Designing a minibinder against a LuxR-type HTH protein

The target is an HTH luxR-type domain-containing protein from Chloroflexales, possibly just one domain of it.

Target sequence: MPTINRPLLTPREHDVMRLVLCGHNDGQIAAQLYLGLHTVTTYIQLAGHKLDAANRTVAALKYDLHYGPPLTACTPCATPLSPREQKVIEMVASGASDRVIAAHLHLSLSTVRQHLLSLRQKLGAPNRIAAAVEYYRQVRLLSYMKMTGGTSRH

Starting binder: PDDDDNNFGPASEEQQVRNAADIRIIIMQLVLLQLVRQMIAAGMSPKTTKKAAKLFYRIMRKKLRRQQREDEKDLEEAERRERRRQ

Backbone model:
Amino acid sequence: MPTINRPLLTPREHDVMRLVLCGHNDGQIAAQLYLGLHTVTTYIQLAGHKLDAANRTVAALKYDLHYGPPLTACTPCATPLSPREQKVIEMVASGASDRVIAAHLHLSLSTVRQHLLSLRQKLGAPNRIAAAVEYYRQVRLLSYMKMTGGTSRH
Amino acid sequence: PDDDDNNFGPASEEQQVRNAADIRIIIMQLVLLQLVRQMIAAGMSPKTTKKAAKLFYRIMRKKLRRQQREDEKDLEEAERRERRRQ
């Protein structure tokens, strides 16, 4: 039975990661927590290292998967993502740059960025980090509904 | 805008692709763990929960293997382009 242990984050690492989930940049986090900008950047890097994350988006996604709200607090997204939009956001969540996404999907940078704007609007997300977090919340919610809604209670 | 300056340190495009593959595996494992926890919290029997988890794991593993093969084909094509330039 594989077990994925939660990383042990300090209270300040939790504080910064919760604001990263809300889509705040480091300057906004620094202002809200009354910290220096370099201190915020360091806490995010330390949290990211503990989460075994190569970038901010992956760190935010892993943080949400370990410490995020229960799925009962989530509402199903009304507008489904297109298949292309799903591939784009999955690569974003995996830490890929726009250039890597464009090359991998055989699309222009302009087309990738258009897909990102469209999927952010559908997910109600202010930026790509919040979009990736919301996308995987939707994946978990829909998977849960499928497993429970497809099971006969009778 | 823009650029992917959200990396915690230097990361090549090749490293980004490798990270993406590793993260897909970790994401699948975390999603499965979360689904199991939620099925138990909903009062599903251990037997029903185990069956559902095995089915989900099998489906996701097939998806990951297909994605890995697609990534290998993309890497092979990139290597051919590099050789043509030499």
């Amino acid at each position: 039975m594989p077990t994925i242990n939660r990383p042990l984050l300090t209270p300040r690492e939790h504080d910064v990661m919760r604001l990263v989930l809300c889509g705040h940049n480091d300057g906004q986090i620094a202002a809200q927590l009354y910290l220096g900008l370099h201190t915020v950047t360091t806490y995010i890097q330390l949290a990211g290292h503990k989460l075994d994350a190569a970038n901010r988006t992956v760190a935010a996604l892993k943080y949400d998967l370990h410490y995020g709200p229960p799925l009962t607090a989530c509402t199903p997204c009304a507008t489904p993502l297109s298949p292309r939009e799903q591939k784009v956001i999955e690569m974003v969540a995996s830490g890929a740059s726009d250039r890597v996404i464009a090359a991998h999907l055989h699309l222009s940078l302009s087309t990738v960025r258009q897909h990102l704007l469209s999927l952010r609007q559908k997910l109600g997300a202010p930026n790509r980090i919040a979009a990736a977090v919301e996308y995987y919340r939707q994946v978990r919610l829909l998977s849960y509904m499928k497993m429970t809604g497809g099971t006969s209670r009778h | 805008p823009d650029d992917d300056d959200n990396n915690f340190g230097p990361a090549s495009e090749e490293q980004q692709v490798r990270n993406a593959a590793d993260i897909r595996i970790i994401i699948m494992q975390l999603v499965l763990l979360q689904l199991v926890r939620q099925m138990i919290a909903a009062g599903m029997s251990p037997k029903t929960t185990k069956k559902a988890a095995k089915l989900f794991y099998r489906i996701m593993r097939k998806k990951l293997r297909r994605q890995q093969r697609e990534d290998e084909k993309d890497l092979e094509e990139a290597e051919r382009r590099e050789r043509r330039r030499q």

All structures and binding effects described here are computed, not measured.

We begin with a candidate carrying D5Q, Q29N and Q34A. In the binder's N-terminal loop, D5 has no stable contact, while in its first helix Q29 grazes target I4 and Q34 grazes target L65 and R140. These substitutions are expected to raise affinity. Q5 now brushes target D26 and R56, N29 comes free, and A34 keeps its light contacts. Elsewhere binder N6 gains a hydrogen bond to the backbone of target T57, but no single cause stands out. This candidate becomes the template, the design on which further substitutions are made.

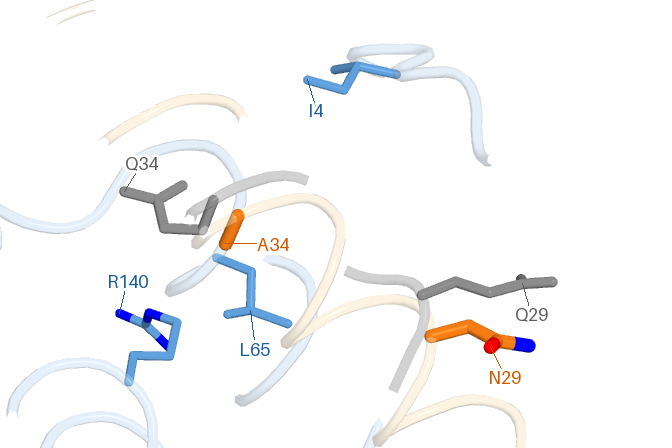
Q34A and Q29N near target I4, L65 and R140, with old side chains gray, new ones orange and target residues blue. Throughout, dashed lines are the polar contacts of just the one model drawn; some don't hold up in repeat predictions, and the text doesn't count them.

Next come N7A, V17A, L35V and R37Y. N7 and V17 make only glancing contacts, L35 rests on target S143 and Y144, and R37 hydrogen-bonds to the backbone of target L65. Edited this way, the binder is predicted to bind much less strongly. No reliable complex emerges, so the cause is uncertain, though shortening L35 may remove useful packing. The template stays.

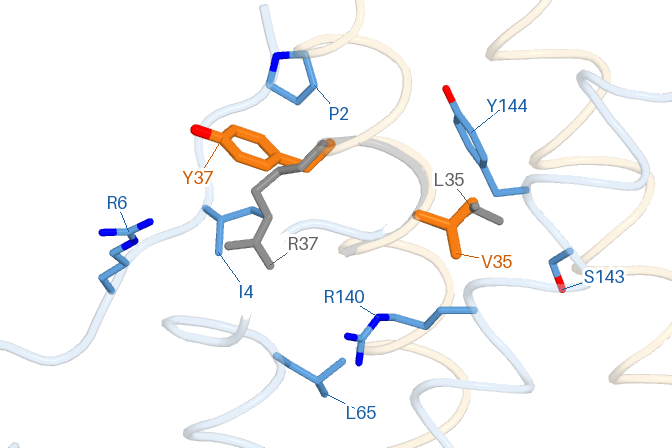
L35V and R37Y with target R6, L65, S143 and Y144.

Now consider A20R, V31K and L35V, all in the first helix. A20 skims target S94, V31 sits against target Y136 and R140, and L35 lies as before. It would seem that these leave predicted affinity far lower, again without a credible binding mode. Lysine beside target R140 may be repelled, but L35V is shared with the previous candidate and cannot be excused.

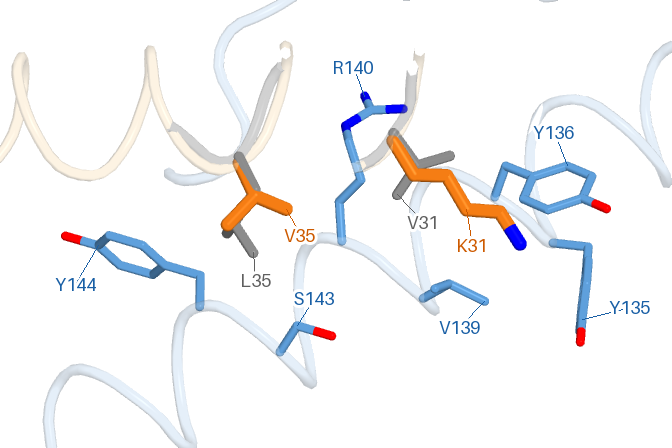
V31K and L35V, laid onto the template's pose, by target Y136, R140, S143 and Y144.

Another candidate combines A20I, I27A, L35R and L55K. A20 and L35 have the contacts just described, I27 meets target L61, A93 and Y136, and L55, in the second helix, meets target M147. The computed effect on binding is neutral, and the template is kept. The binder repositions: I20 takes over target A93 and Y136, A27 meets target R140, R35 reaches target M147 and T148, and K55 disengages. Bulk added at 20 may offset bulk lost at 27.

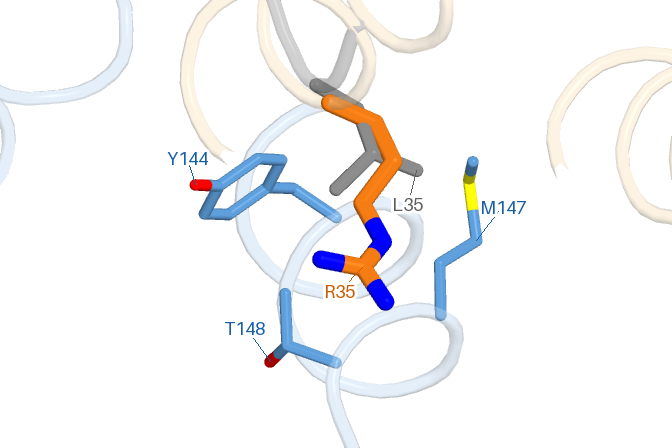
L35R by target Y144, M147 and T148, with the old binder laid onto the new pose.

We turn to N6E, N7T, V31F and Q38M. N6 hydrogen-bonds to target R56, T57 and G95, with N7 loosely alongside. V31 lies on target Y136 and R140, and Q38 on target L71. This variant may well bind far less tightly than the template, since the prediction finds no convincing complex. Phenylalanine may be too large for position 31, though the other substitutions could contribute.

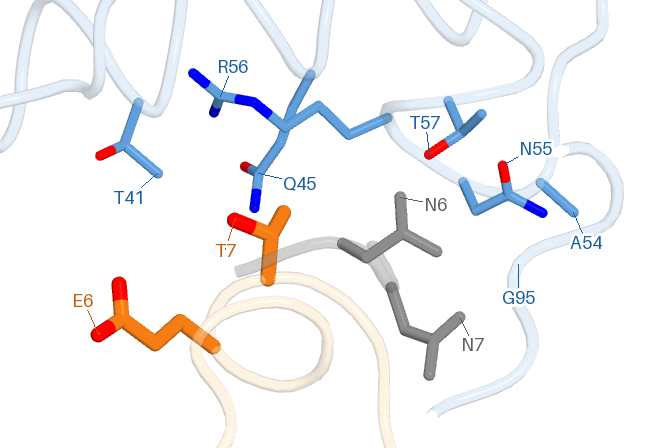
N6E and N7T, laid onto the template's pose, near target N55, R56, T57 and G95.

Take N6S, F8T and D71H. Beside the hydrogen-bonded N6, F8 nestles among target I44, G48, A53 to R56 and A59. In the second helix, D71 hydrogen-bonds to target H104. The substitutions are expected to leave affinity intact, and are not adopted. S6 and T8 both let go, and H71 only grazes H104, while binder V17 gains H104 and A34 gains target R140. The loop's many contacts apparently matter less than they suggest.

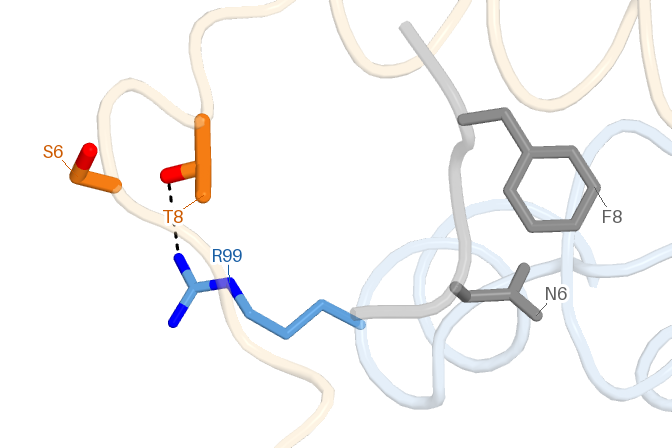
F8T and N6S with target R99, the old binder laid onto the new pose.

The following candidate has D3N, Q5D, F8L and V31F. D3 leans on target R128, Q5 brushes target D26 and R56, and F8 and V31 occupy the sites just described. With these changes, the binder is predicted to bind much less strongly, and it cannot be placed with confidence. Since F8 proved replaceable, suspicion falls on the recurring V31F, although it is never tested alone.

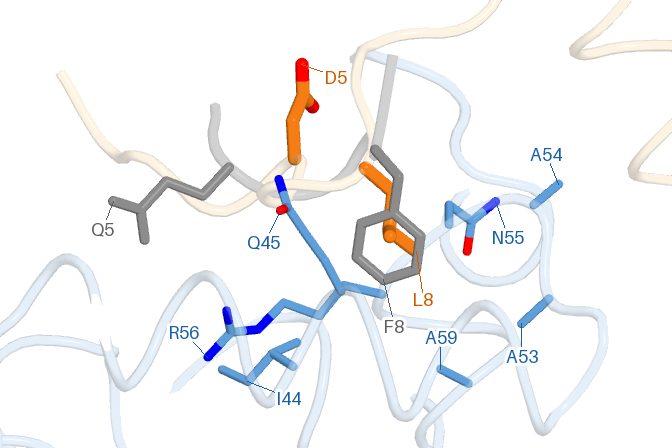
F8L and Q5D by target I44, Q45, A54, N55 and R56.

Now we have A11L, Q16V, I26L and D74A. A11, in the loop, has no lasting partner. Q16 touches target V100 and hydrogen-bonds to the backbone of target S97, I26 grazes target K62, and D74 lies on target H106. Predicted affinity would seem to end up far higher. The binder settles differently, with L11 on target A54 and G95, V16 on A96, L26 on L65 and A74 on H104. Binder E13 also gains a hydrogen bond to target H104, and N19 one to the backbone of target S94. Better nonpolar coverage is a likely reason, with the credit shared. This is the new template.

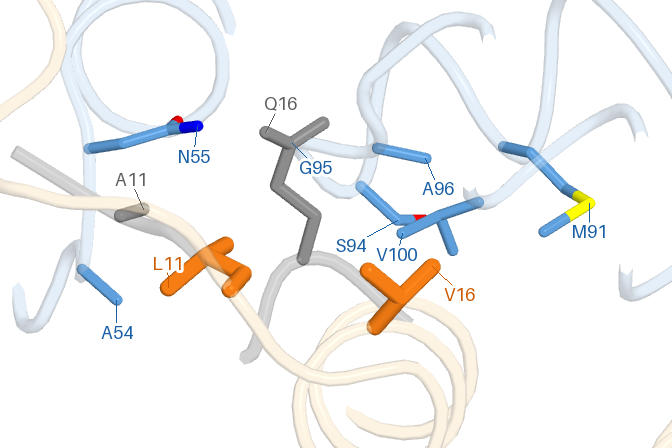
Q16V and A11L near target A54, G95, A96 and V100, with the old binder laid onto the new pose.

Consider N29H, A34S and D71P. In this template N29 rests on target P2 and I4, A34 rests on target Y144, and D71 lightly touches target H104. The modelled effect on binding is strongly detrimental. H29 and P71 make no lasting contact, S34 leaves Y144, and binder E13 loses its hydrogen bond. Proline probably disturbs the second helix, and serine may suit the aromatic surface less well than alanine.

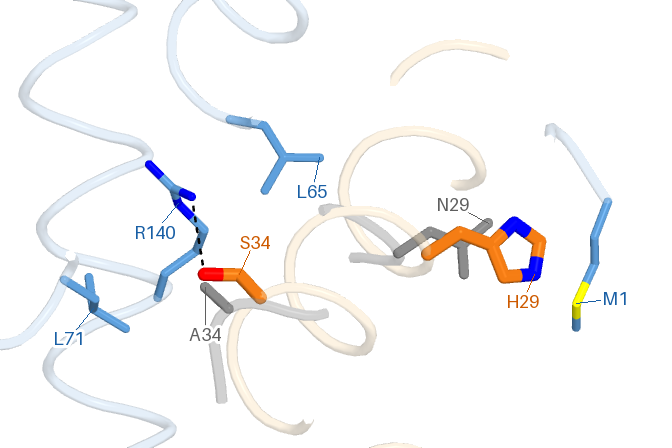
A34S and N29H with target M1, L65, L71 and R140, the old binder laid onto the new pose.

Next are P1A, E13D, L35K and Q38G. P1 skims target R113, and E13 lies against target V100 and H104. L35 covers target Y144 and M147, while Q38 hydrogen-bonds to Y144. This variant is predicted to bind less tightly than the template. The binder moves, A1 comes free, D13 loses H104, K35 trades Y144 for target S143, and G38 makes only faint contacts. Both ends of the first helix plausibly lose their grip.

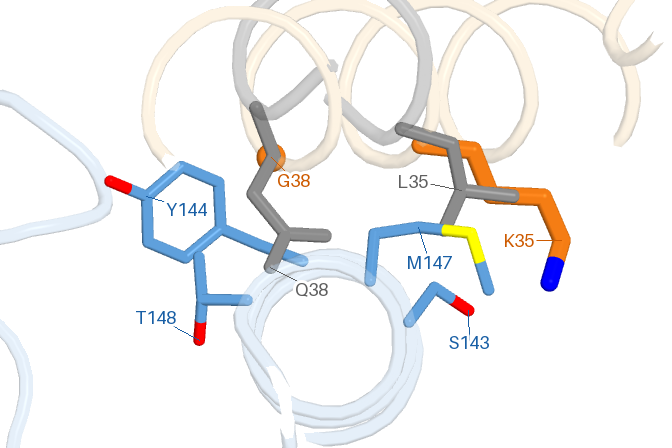
L35K and Q38G by target S143, Y144, M147 and T148, with the old binder laid onto the new pose.

Then come N6E, N19Y, V36M and E70D. N6 now only brushes target R56, N19 hydrogen-bonds to the backbone of target S94, V36 touches target M1, and E70 has no partner. These are expected to lower affinity sharply. Y19 spreads over target A53, V58 and S94, moving its hydrogen bond to target A54, while the other three change little. New salt bridges appear, but binder L35 loses target M147 and Q38 its packing against target Y144. The bulky tyrosine may unseat the helix's far end.

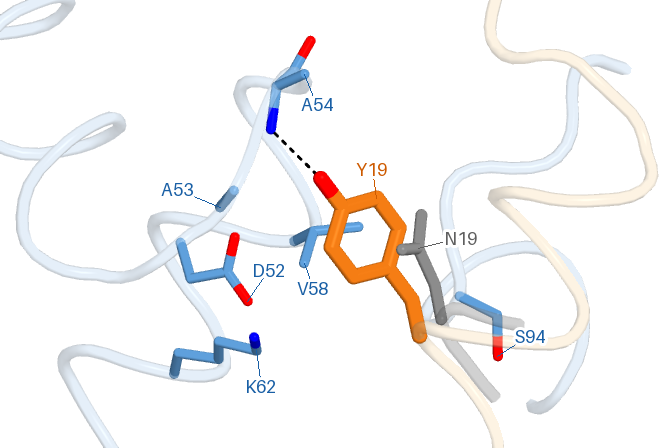
N19Y among target A53, A54, V58 and S94.

Q5D changes a loop residue that just grazes target R56. With this substitution, the binder is predicted to bind about as strongly, and the template keeps Q5. D5 forms a salt bridge with R56, but an ion pair on a presumably flexible, exposed loop may barely repay the cost of shedding water.

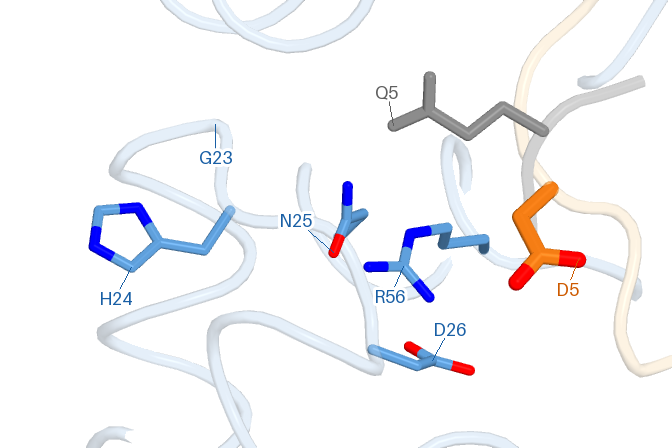
Q5D near target D26 and R56.

We move to F8M, L11I, L30K and L33A. F8 contacts target Q45, G48 and A54 to R56, and L11 contacts target A54 and G95. L30 lies on target I4 and L65, and L33 also on I4. It would seem that these leave computed affinity lower. I11 keeps its site, but M8 retains only target N55, K30 turns to target R140, and A33 loses touch. Uncovering I4 and L65 while placing lysine beside arginine is a plausible cause.

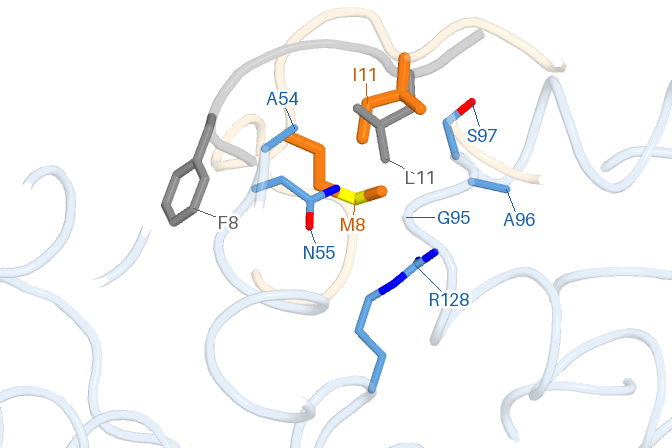
F8M and L11I near target A54, N55 and G95, with the old binder laid onto the new pose.

Another candidate carries P1Q, F56Y and I59E. P1 skims target R113, while F56 and I59, in the second helix, both press against target M147. The predicted effect on binding is detrimental. Q1 remains peripheral and Y56 keeps M147, but E59 nearly loses it. The methionine probably prefers hydrocarbon neighbors to a carboxylate.

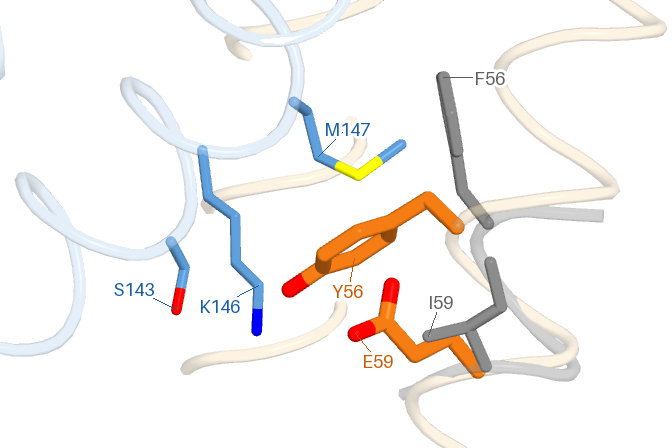
F56Y and I59E around target M147.

Now take E13Y, L26G, A34S and Q67H. E13 hydrogen-bonds to target H104, L26 covers target L65, A34 rests on target Y144, and Q67 grazes target E90. By prediction, this variant may well bind far less tightly. The binder is displaced, and Y13 touches target V100 and H104 without the hydrogen bond, while G26, S34 and H67 have no stable contacts. Glycine likely both uncovers L65 and loosens the helix, and A34S again accompanies a large predicted loss.

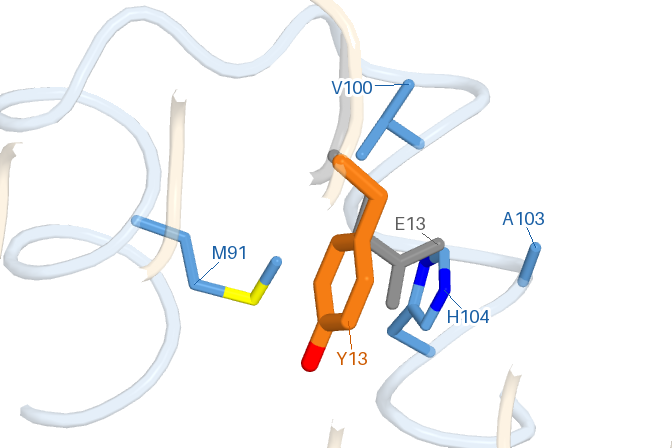
E13Y by target V100, A103 and H104.

E13H changes only the residue that lies against target V100 and H104 and hydrogen-bonds to the latter. It is expected to raise affinity. H13 keeps these contacts, binder V16 gains V100, and binder D71 now hydrogen-bonds to H104 too. Histidine seems to combine ring packing with a hydrogen bond that neither aspartate nor tyrosine made, and removing a negative charge may help D71 approach. This becomes the template.

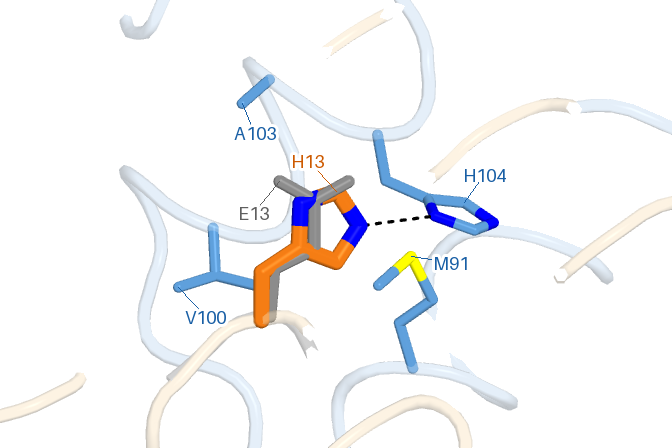
E13H by target V100, A103 and H104.

I27T alters a first-helix residue that sits against target L65, Y136 and R140. Edited this way, the binder is predicted to bind about as strongly, so I27 stays. T27 retains only R140, while binder V16 gains target M91 and L26 gains target H66. As the earlier I27A candidate also suggests, neighbors may compensate for a smaller side chain here.

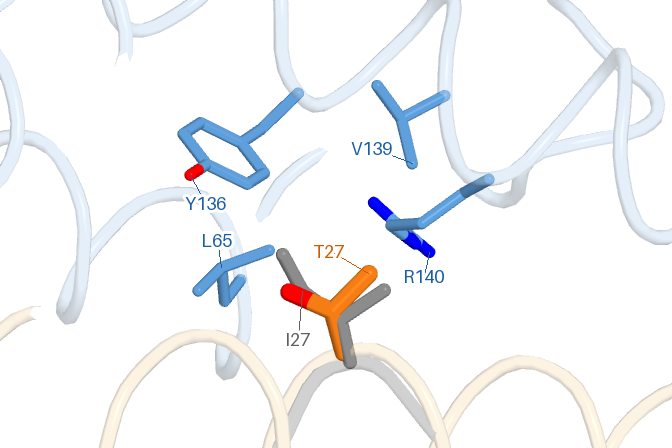
I27T near target L65, Y136 and R140.

D71G removes a second-helix side chain that rests on target H104 and hydrogen-bonds to it. This would seem to leave predicted affinity far lower. G71 hardly reaches H104, binder H13 loses its own hydrogen bond to it, and binder V16 slips off target V100. D71 probably supports this whole cluster. Since an earlier template tolerated histidine here, the damage may also reflect glycine's poor fit in a helix, echoing the proline candidate.

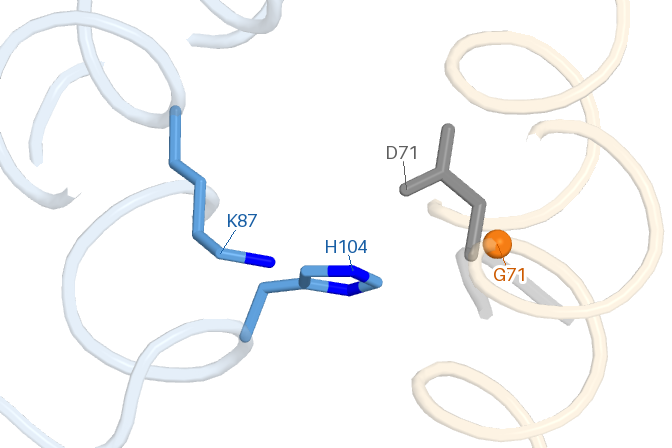
D71G near target K87 and H104.

The best design is therefore the template carrying D5Q, A11L, E13H, Q16V, I26L, Q29N, Q34A and D74A. It is predicted to bind far better than the starting binder, with a confidently modelled interface.

Final binder: PDDDQNNFGPLSHEQVVRNAADIRILIMNLVLLALVRQMIAAGMSPKTTKKAAKLFYRIMRKKLRRQQREDEKALEEAERRERRRQ

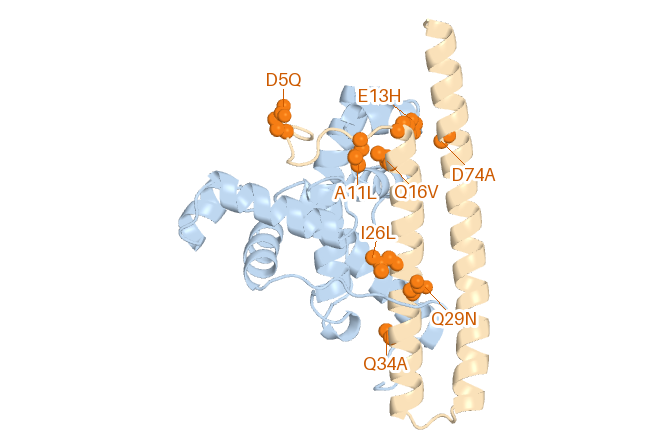
The final complex, target pale blue and binder pale orange, with side chains changed from the start as orange spheres.

The predictions favor a first helix that lays nonpolar side chains along the target: V16 on target A96 and V100, I23 on L61 and Y136, L26 and L30 on L65, V31 on R140, and A34 and L35 on Y144. Binder L11 covers target A54 and G95, and binder F56 and I59 cover target M147. Hydrogen bonds complete the fit, from binder N19 to the backbone of target S94, from Q38 to target Y144, and from H13 and D71 to target H104. Positions 13 and 71 have the clearest support, because each is tested alone.

The predictions leave latitude at binder positions 5 and 27, and on an earlier template at 6 and 8. They disfavor glycine at 71 and, on the weaker evidence of combined substitutions, proline there, glycine at 26 or 38, large residues at 19 or 31, serine at 34, valine at 35, and charges at 30 or 59.